Interviewer: The target is the nucleoside triphosphatase YtkD from Bacillaceae.

Target sequence: MKEFKDLNGYNVELSFSKGAFKEKAVHVLVICLYDGKWLLTRHKERGLEFPGGKVEQGETLEQAAAREVNEETGAVVQNLEWLAEYRVMVPEGPFVKAVFVADVKSMENQKTYYETEGPQIIEGSLETKRLGEAFSFIMKDDVVGECLKQIEEDKRI

Starting minibinder: MKASDIRNADDGRRYLRDYIRERGLDVRDEADREEVRRVLRAVLAAPGVTMPTVMEVLYNVYFAKGGRAEKMTSEELHEEMARLRERVREILQ

The two are predicted to dock like this:
């Protein structure tokens, strides 16, 4: 269990083991790899970010993850692994988000990417880049930083 | 865009960012206090806009632009964000 504050000052609890929180996850964040490179989407208002969004009624977390990747990038998930869940302690009550790692195998050009302008591939480390102006606020928090570190460690590269 | 046109957090972020940028407004400058207070109150009154919405804009205006955040540690960023949040709360009182 890792504990820290987000950039809004709320307490965050991050777990790389399932079942850490009583609350049901209501959002997914999908850290995507296409041919070993980071696959992000270009959100029209927020900037560059990993795909994600709310879990819809009747969906599993895995279904939501695959759907959000496809809607926002046109990519088809080939391999999907649960990585983490985290809980944010906001005044309205704690909420939980699930984080997945996805390998994607294809990317179809689509007429719409809904709220995004489509896929963006980024090579190399995101560690400092994600703090920059082009990236959405979600990318700037330590949750993403810790998840990226965990992915590096798990790959044993 | 007018404040009355803000319908969600994305609108609020865009409106506040543009407002600050166009006027060269500085949340930390005492000379700007009353104008800052008015715009923050107007934005926070809009549907879907919260304090986190405001703080995201201020991060981008003061730390992300020009690559400043990329040269800071996580601890430094959190300290600066905490100071900025305290300032905003003081202004809104």
């Amino acid at each position: 269990m890792k504990e820290f504050k987000d950039l809004n000052g709320y307490n965050v609890e991050l777990s790389f083991s399932k079942g850490a929180f009583k609350e049901k996850a209501v959002h997914v964040l999908v850290i995507c790899l296409y041919d070993g490179k980071w696959l992000l989407t270009r959100h029209k208002e927020r900037g560059l970010e990993f795909p994600g969004g709310k879990v819809e009624q009747g969906e599993t977390l895995e279904q939501a993850a695959a759907r959000e990747v496809n809607e926002e990038t046109g990519a088809v998930v080939q391999n999907l692994e649960w990585l983490a869940e985290y809980r944010v302690m906001v005044p309205e009550g704690p909420f939980v988000k699930a984080v997945f790692v996805a390998d994607v195998k294809s990317m179809e050009n689509q007429k719409t990417y809904y709220e995004t302008e489509g896929p963006q591939i980024i090579e190399g480390s995101l560690e400092t880049k994600r703090l920059g102006e082009a990236f959405s606020f979600i990318m700037k928090d330590d949750v993403v930083g810790e998840c990226l570190k965990q992915i590096e460690e798990d790959k044993r590269i | 865009m007018k404040a009355s046109d803000i319908r969600n957090a994305d609108d609020g972020r865009r409106y506040l960012r543009d407002y600050i940028r166009e006027r060269g407004l500085d949340v930390r400058d005492e000379a700007d206090r009353e104008e800052v207070r008015r715009v923050l109150r107007a934005v926070l009154a809009a549907p879907g806009v919260t304090m986190p919405t405001v703080m995201e804009v201020l991060y981008n205006v003061y730390f992300a632009k020009g690559g400043r955040a990329e040269k800071m540690t996580s601890e430094e960023l959190h300290e600066e964000m905490a100071r900025l949040r305290e300032r905003v709360r003081e202004i809104l009182q």

Every structure and every change in binding here comes from computation, not measurement.

What happens when the binder takes P to D at position 52 and E to Y at position 56?

Designer: Predicted affinity is lower. Both sit in helix 3. P52 rests against the target's N8 and Y10, whereas D52 only grazes N8. Y56 keeps contact with the target's F137 and adds S136. The binder's N60 gains a hydrogen bond to the target's K140, but its E70 leaves L131 and G132. The lost packing may outweigh the gains, so the starting design remains the parent.

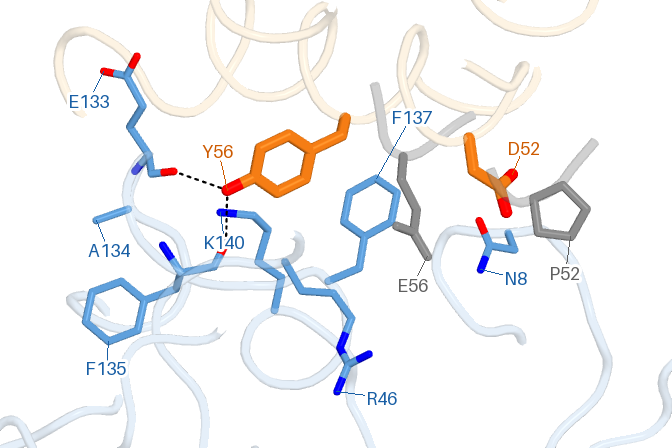
P to D at 52 and E to Y at 56 near the target's N8 and F137, with old side chains gray, new ones orange and target residues blue. The close-ups each come from a single predicted structure, whose polar contacts are dashed; only those that persist from model to model count as bonds in the text.

Interviewer: What about N to D at position 60, in helix 3?

Designer: That design is predicted to bind much more weakly. N60 just brushes the target's K140. An acid might be expected to pair with that lysine, but no reliable pose emerges, and the contacts don't explain why.

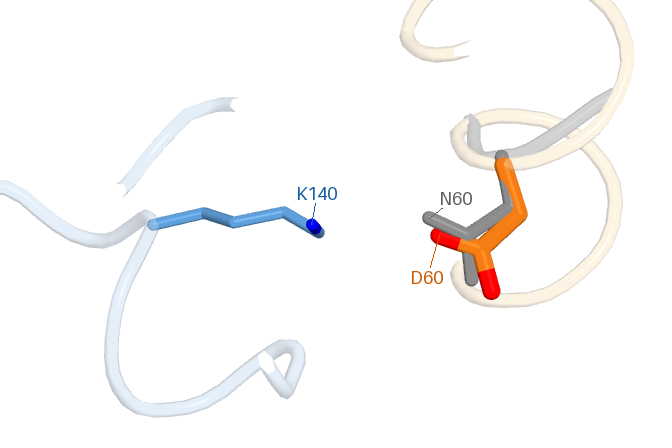
N to D at 60, overlaid on the parent's pose, with the target's K140.

Interviewer: And E to F at position 56 with E to K at position 70?

Designer: The modelled interface deteriorates sharply. In the parent, E56 lies against the target's F137, and the loop residue E70 against T128, L131 and G132. The swaps remove negative charge near a lysine-bearing stretch of the target, which may matter, but the new placement is too uncertain to tell.

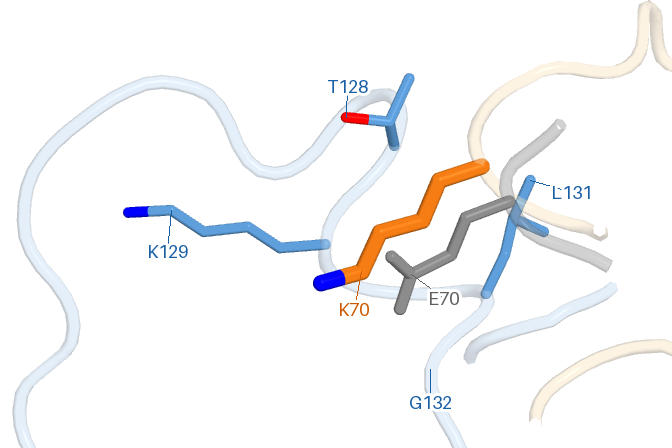
E to K at 70, with the target's T128, K129, L131 and G132.

Interviewer: How does Y to E at position 59 fare, with A to V at 64 and E to P at 70?

Designer: It is far inferior by the score, with no dependable pose. Y59, in helix 3, packs against the target's L7, F137 and K140 and hydrogen-bonds to the L131 backbone. Glutamate would put charge where a ring meets hydrophobic side chains. That is a plausible cause, though the swaps at A64, beside the target's E133, and at E70 could contribute.

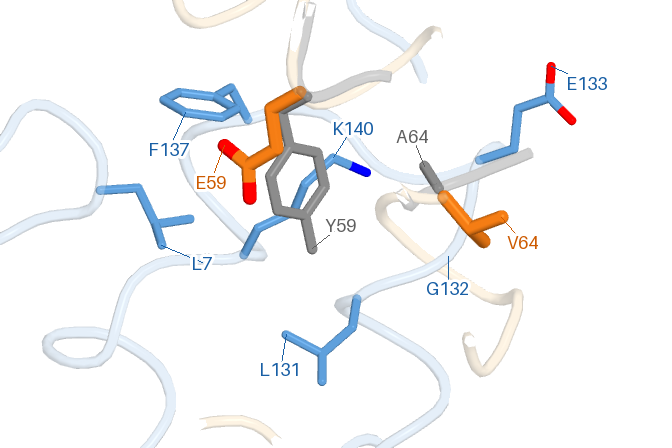
Y to E at 59 and A to V at 64, overlaid on the parent's pose, with the target's L7, L131, E133 and F137.

Interviewer: Suppose we make P to R at position 52, A to V at 64 and E to M at 70.

Designer: Predicted affinity falls a long way, and the binder has no clear placement. Compact P52 and A64 sit against the target's N8 and Y10 and its E133, respectively. Larger residues may crowd those spots, but E70's packing site changes too, so the cause is unresolved.

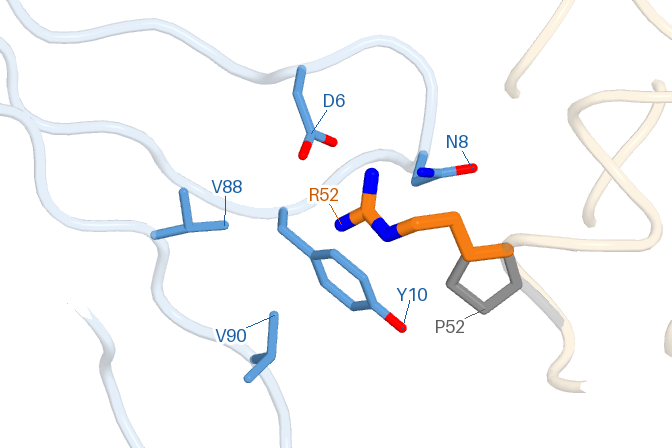
P to R at 52, overlaid on the parent's pose, with the target's D6, N8 and Y10.

Interviewer: What comes of E to P at position 56 and R to E at 85?

Designer: Much weaker binding is predicted, without a trustworthy pose. R85, in helix 4, hydrogen-bonds to the backbone of the target's L7 and N8, and glutamate cannot donate such bonds. Proline could also distort helix 3 where it meets the target's F137. Either might be enough.

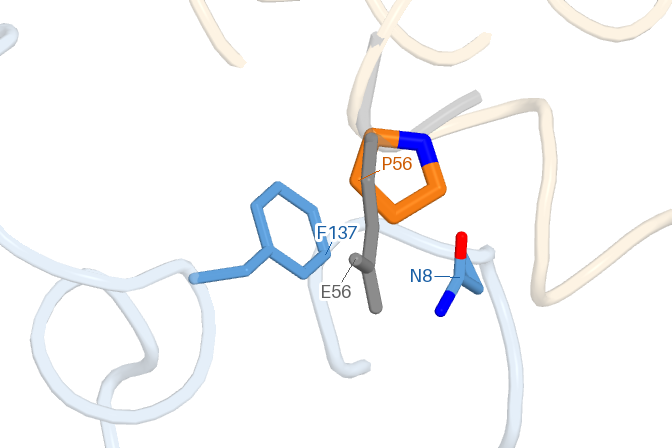
E to P at 56, overlaid on the parent's pose, with the target's N8 and F137.

Interviewer: Take N to I at position 60, A to K at 64 and E to N at 70.

Designer: By the score, this is greatly inferior. The original residues face the target between T128 and K140. Lysine could in principle pair with the target's E133, while isoleucine offers K140 no polar partner, but the pose is too doubtful to show either effect.

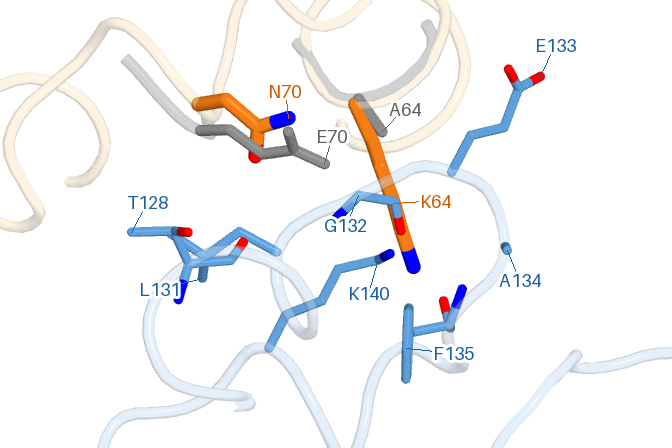
A to K at 64 and E to N at 70, overlaid on the parent's pose, with the target's T128, L131, G132 and E133.

Interviewer: How about R to V at position 14 and P to A at 52?

Designer: The design is predicted to bind more weakly. R14, in helix 1, forms a salt bridge with the target's loop residue E45, which valine cannot do. Alanine also offers the target's N8 and Y10 less surface than proline. Both explanations are inferences, since the new pose is uncertain.

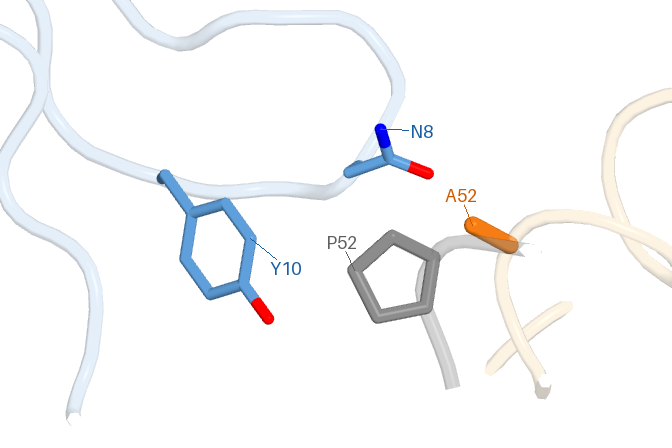
P to A at 52, with the target's N8 and Y10.

Interviewer: And R to Y at position 14 by itself?

Designer: The modelled interface deteriorates. Tyrosine still lies against the target's E45, but the salt bridge is gone. This single swap suggests that the position benefits from positive charge, and that packing alone is a poor substitute.

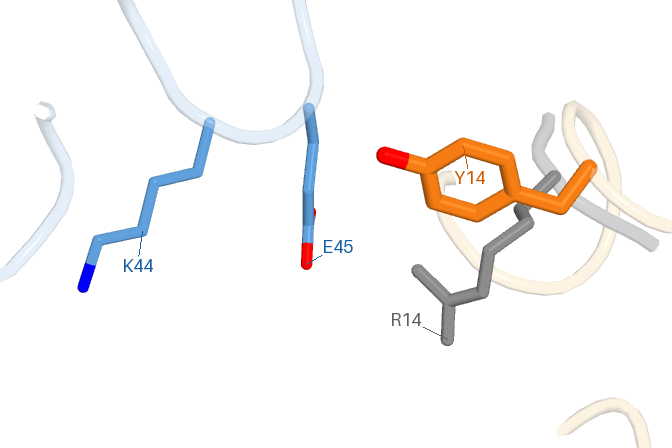
R to Y at 14, with the target's K44 and E45.

Interviewer: What does N to R at position 60 do?

Designer: It makes predicted affinity far lower. Asparagine's light touch on the target's K140 gives way to no settled pose. Repulsion from the lysine is conceivable, but aspartate also fares badly in this parent, so charge alone doesn't explain the position.

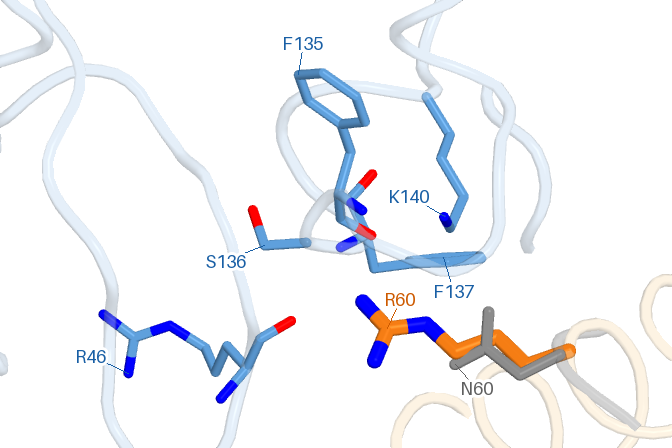
N to R at 60, overlaid on the parent's pose, with the target's R46, F137 and K140.

Interviewer: Consider P to F at position 52, Y to N at 59 and R to Q at 85.

Designer: That combination is predicted to bind far more weakly, and its placement is unreliable. All the original residues touch the target's L7 to Y10 segment. Asparagine lacks tyrosine's broad ring, glutamine has less reach than arginine, and phenylalanine is much bulkier than proline. Their effects can't be separated.

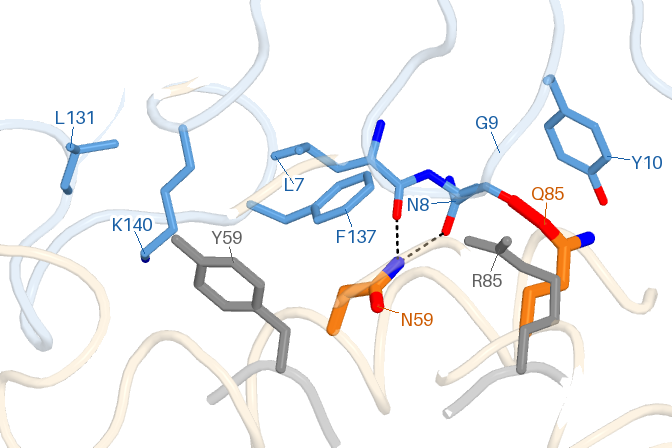
Y to N at 59 and R to Q at 85, with the target's L7, N8, L131 and F137.

Interviewer: What follows from A to G at position 46, N to D at 60 and K to P at 65?

Designer: The modelled interface deteriorates badly, leaving no credible pose. Of these loop and helix positions, A46 has no steady target contact, while N60 and K65 only skim the target's K140 and E133. Glycine and proline could alter the loops, but D60 alone already gives a large predicted loss in this parent.

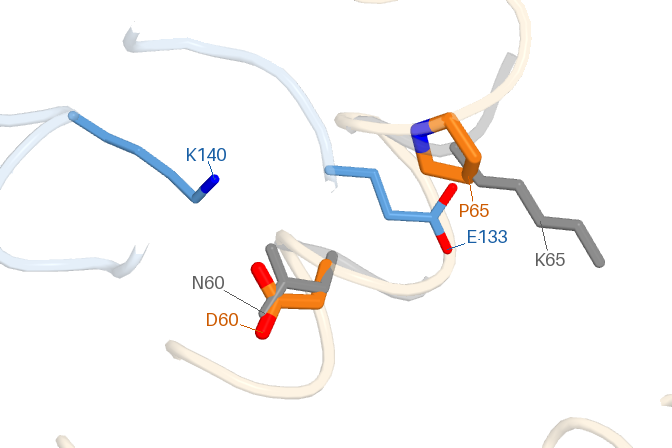
N to D at 60 and K to P at 65, overlaid on the parent's pose, with the target's E133 and K140.

Interviewer: And A to I at position 64 with L to Q at 77?

Designer: It comes out far inferior by the score, with no firm placement. L77, in helix 4, makes a hydrophobic contact with the target's L131, which polar glutamine would probably serve less well. Isoleucine may also be too bulky where A64 meets the target's E133.

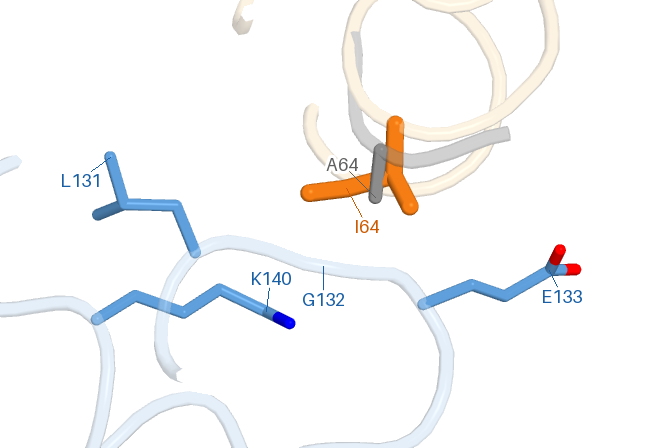
A to I at 64, overlaid on the parent's pose, with the target's L131, G132, E133 and K140.

Interviewer: How do E to R at position 56 and S to A at 74 work out?

Designer: Predicted affinity is much lower, and the pose is indeterminate. S74, in helix 4, hydrogen-bonds to the target's D142, and alanine lacks the hydroxyl to do so. Arginine also reverses the charge beside the target's F137. Neither swap is isolated.

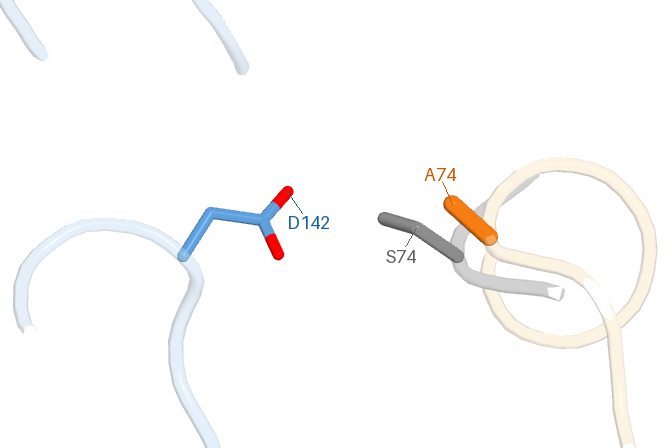
S to A at 74, overlaid on the parent's pose, with the target's D142.

Interviewer: What about R to T at position 28?

Designer: This design is predicted to bind more tightly, and it becomes the parent. Neither residue at this loop position steadily touches the target, and the binder's E70 actually loses its packing against the target's L131. The contacts don't account for the gain.

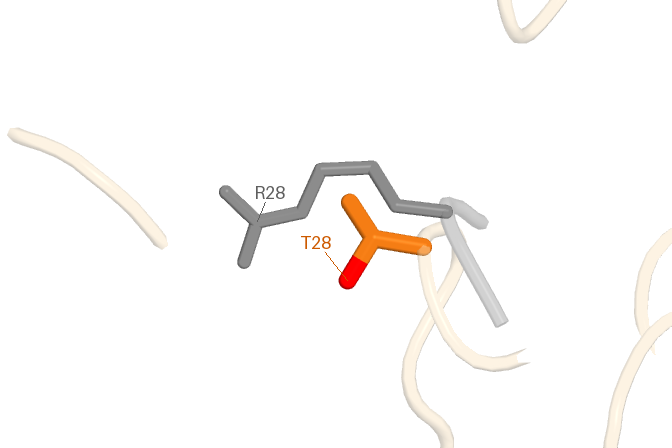
R to T at 28, with no target residue close enough to be drawn.

Interviewer: From there, what happens with N to D at position 60 and F to I at 63?

Designer: The modelled interface improves, and both swaps are carried forward. N60 merely grazes the target's E133 and K140, whereas D60 forms a salt bridge with K140. Position 63, also in helix 3, makes no steady target contact either way. Elsewhere, the binder's A69 now packs against the target's L131, and its M81 against F137. Since D60 fares poorly in the starting design, its value seems to depend on context, perhaps on I63, T28 or both.

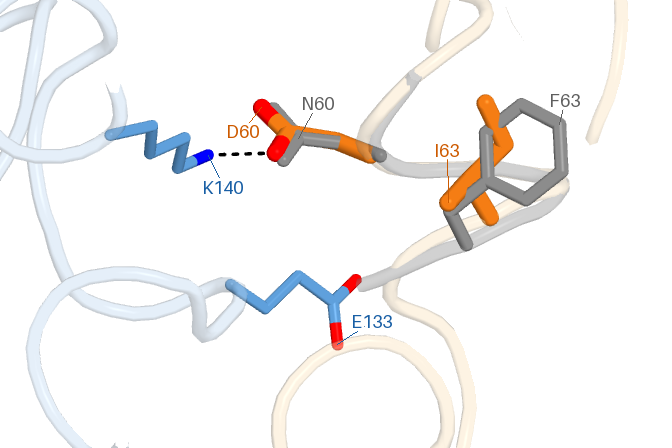
N to D at 60 and F to I at 63, with the target's E133 and K140.

Interviewer: And E to A at position 56, H to K at 78 and I to M at 91?

Designer: Predicted affinity is higher, making this the new parent. In helix 4, K78 keeps histidine's hydrogen bond to the target's K5 backbone and trades packing on L7 for a salt bridge with D142. A56 still touches the target's F137, so a long side chain seems unnecessary there. Position 91 remains without steady contact, and the binder's R13 gains packing against the target's R46. The salt bridge is an appealing explanation, but the swaps share the credit.

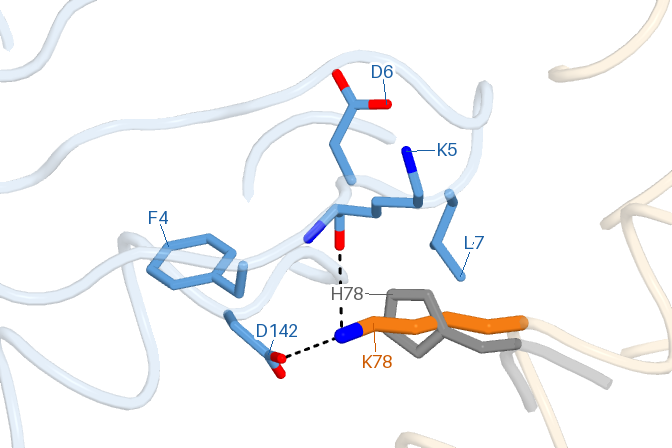
H to K at 78, with the target's K5, L7 and D142.

Interviewer: What about R to D at position 13, Y to S at 59 and A to Y at 64?

Designer: Far weaker binding is predicted, with no convincing pose, so the parent stands. R13, in helix 1, sits near the like-charged R46 of the target, so aspartate might seem suitable. But serine gives up Y59's ring against the target's F137 and K140 and probably can't reach the L131 backbone, while tyrosine at 64 may crowd E133. Those changes could mask any benefit at 13.

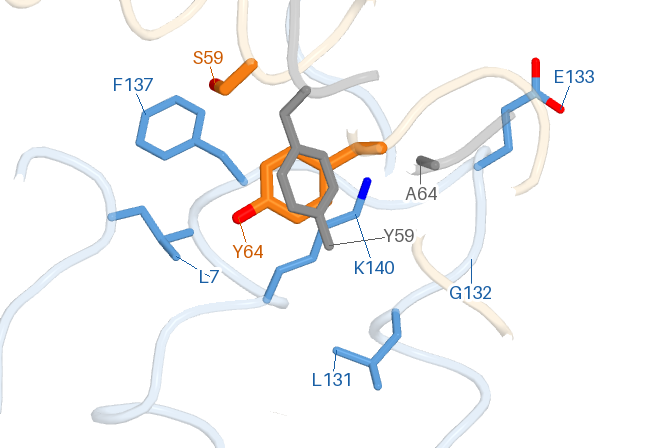
Y to S at 59 and A to Y at 64, with the target's L131, E133, F137 and K140.

Interviewer: Which design is best overall?

Designer: The one carrying T28, A56, D60, I63, K78 and M91. It is far superior to the start by the score, and its interface is modelled with confidence.

Final sequence: MKASDIRNADDGRRYLRDYIRERGLDVTDEADREEVRRVLRAVLAAPGVTMPTVMAVLYDVYIAKGGRAEKMTSEELKEEMARLRERVREMLQ

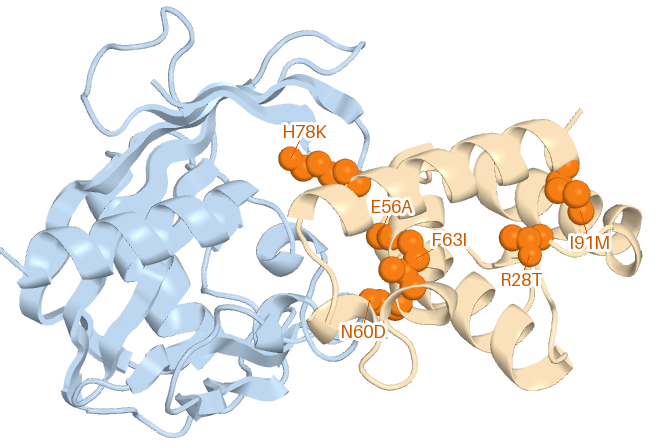
The whole final complex, with the target pale blue, the binder pale orange and side chains that differ from the start as orange spheres.

Interviewer: What does this target want from a binder?

Designer: The predictions favor nonpolar packing on the target's L7, L131 and F137, supplied by the binder's Y59, L77 and M81, with Y59 also hydrogen-bonding to the L131 backbone. Compact residues appear to suit 52, 56 and 64, and E70 covers the target's T128, L131 and G132.

Around that, they favor complementary polar groups. The binder's R14 and R17 pair with the target's E45, D10 with R46, R21 with E133 and K78 with D142. S74 also hydrogen-bonds to D142, and R85 to the L7 backbone. D60 pairs with the target's K140, but is favored only alongside other changes.

They disfavor losing the positive charge at 14, replacing the ring at 59, enlarging 64 or putting proline at 56. The evidence at 14 includes a single swap, while the other cautions rest on combined swaps and are less certain.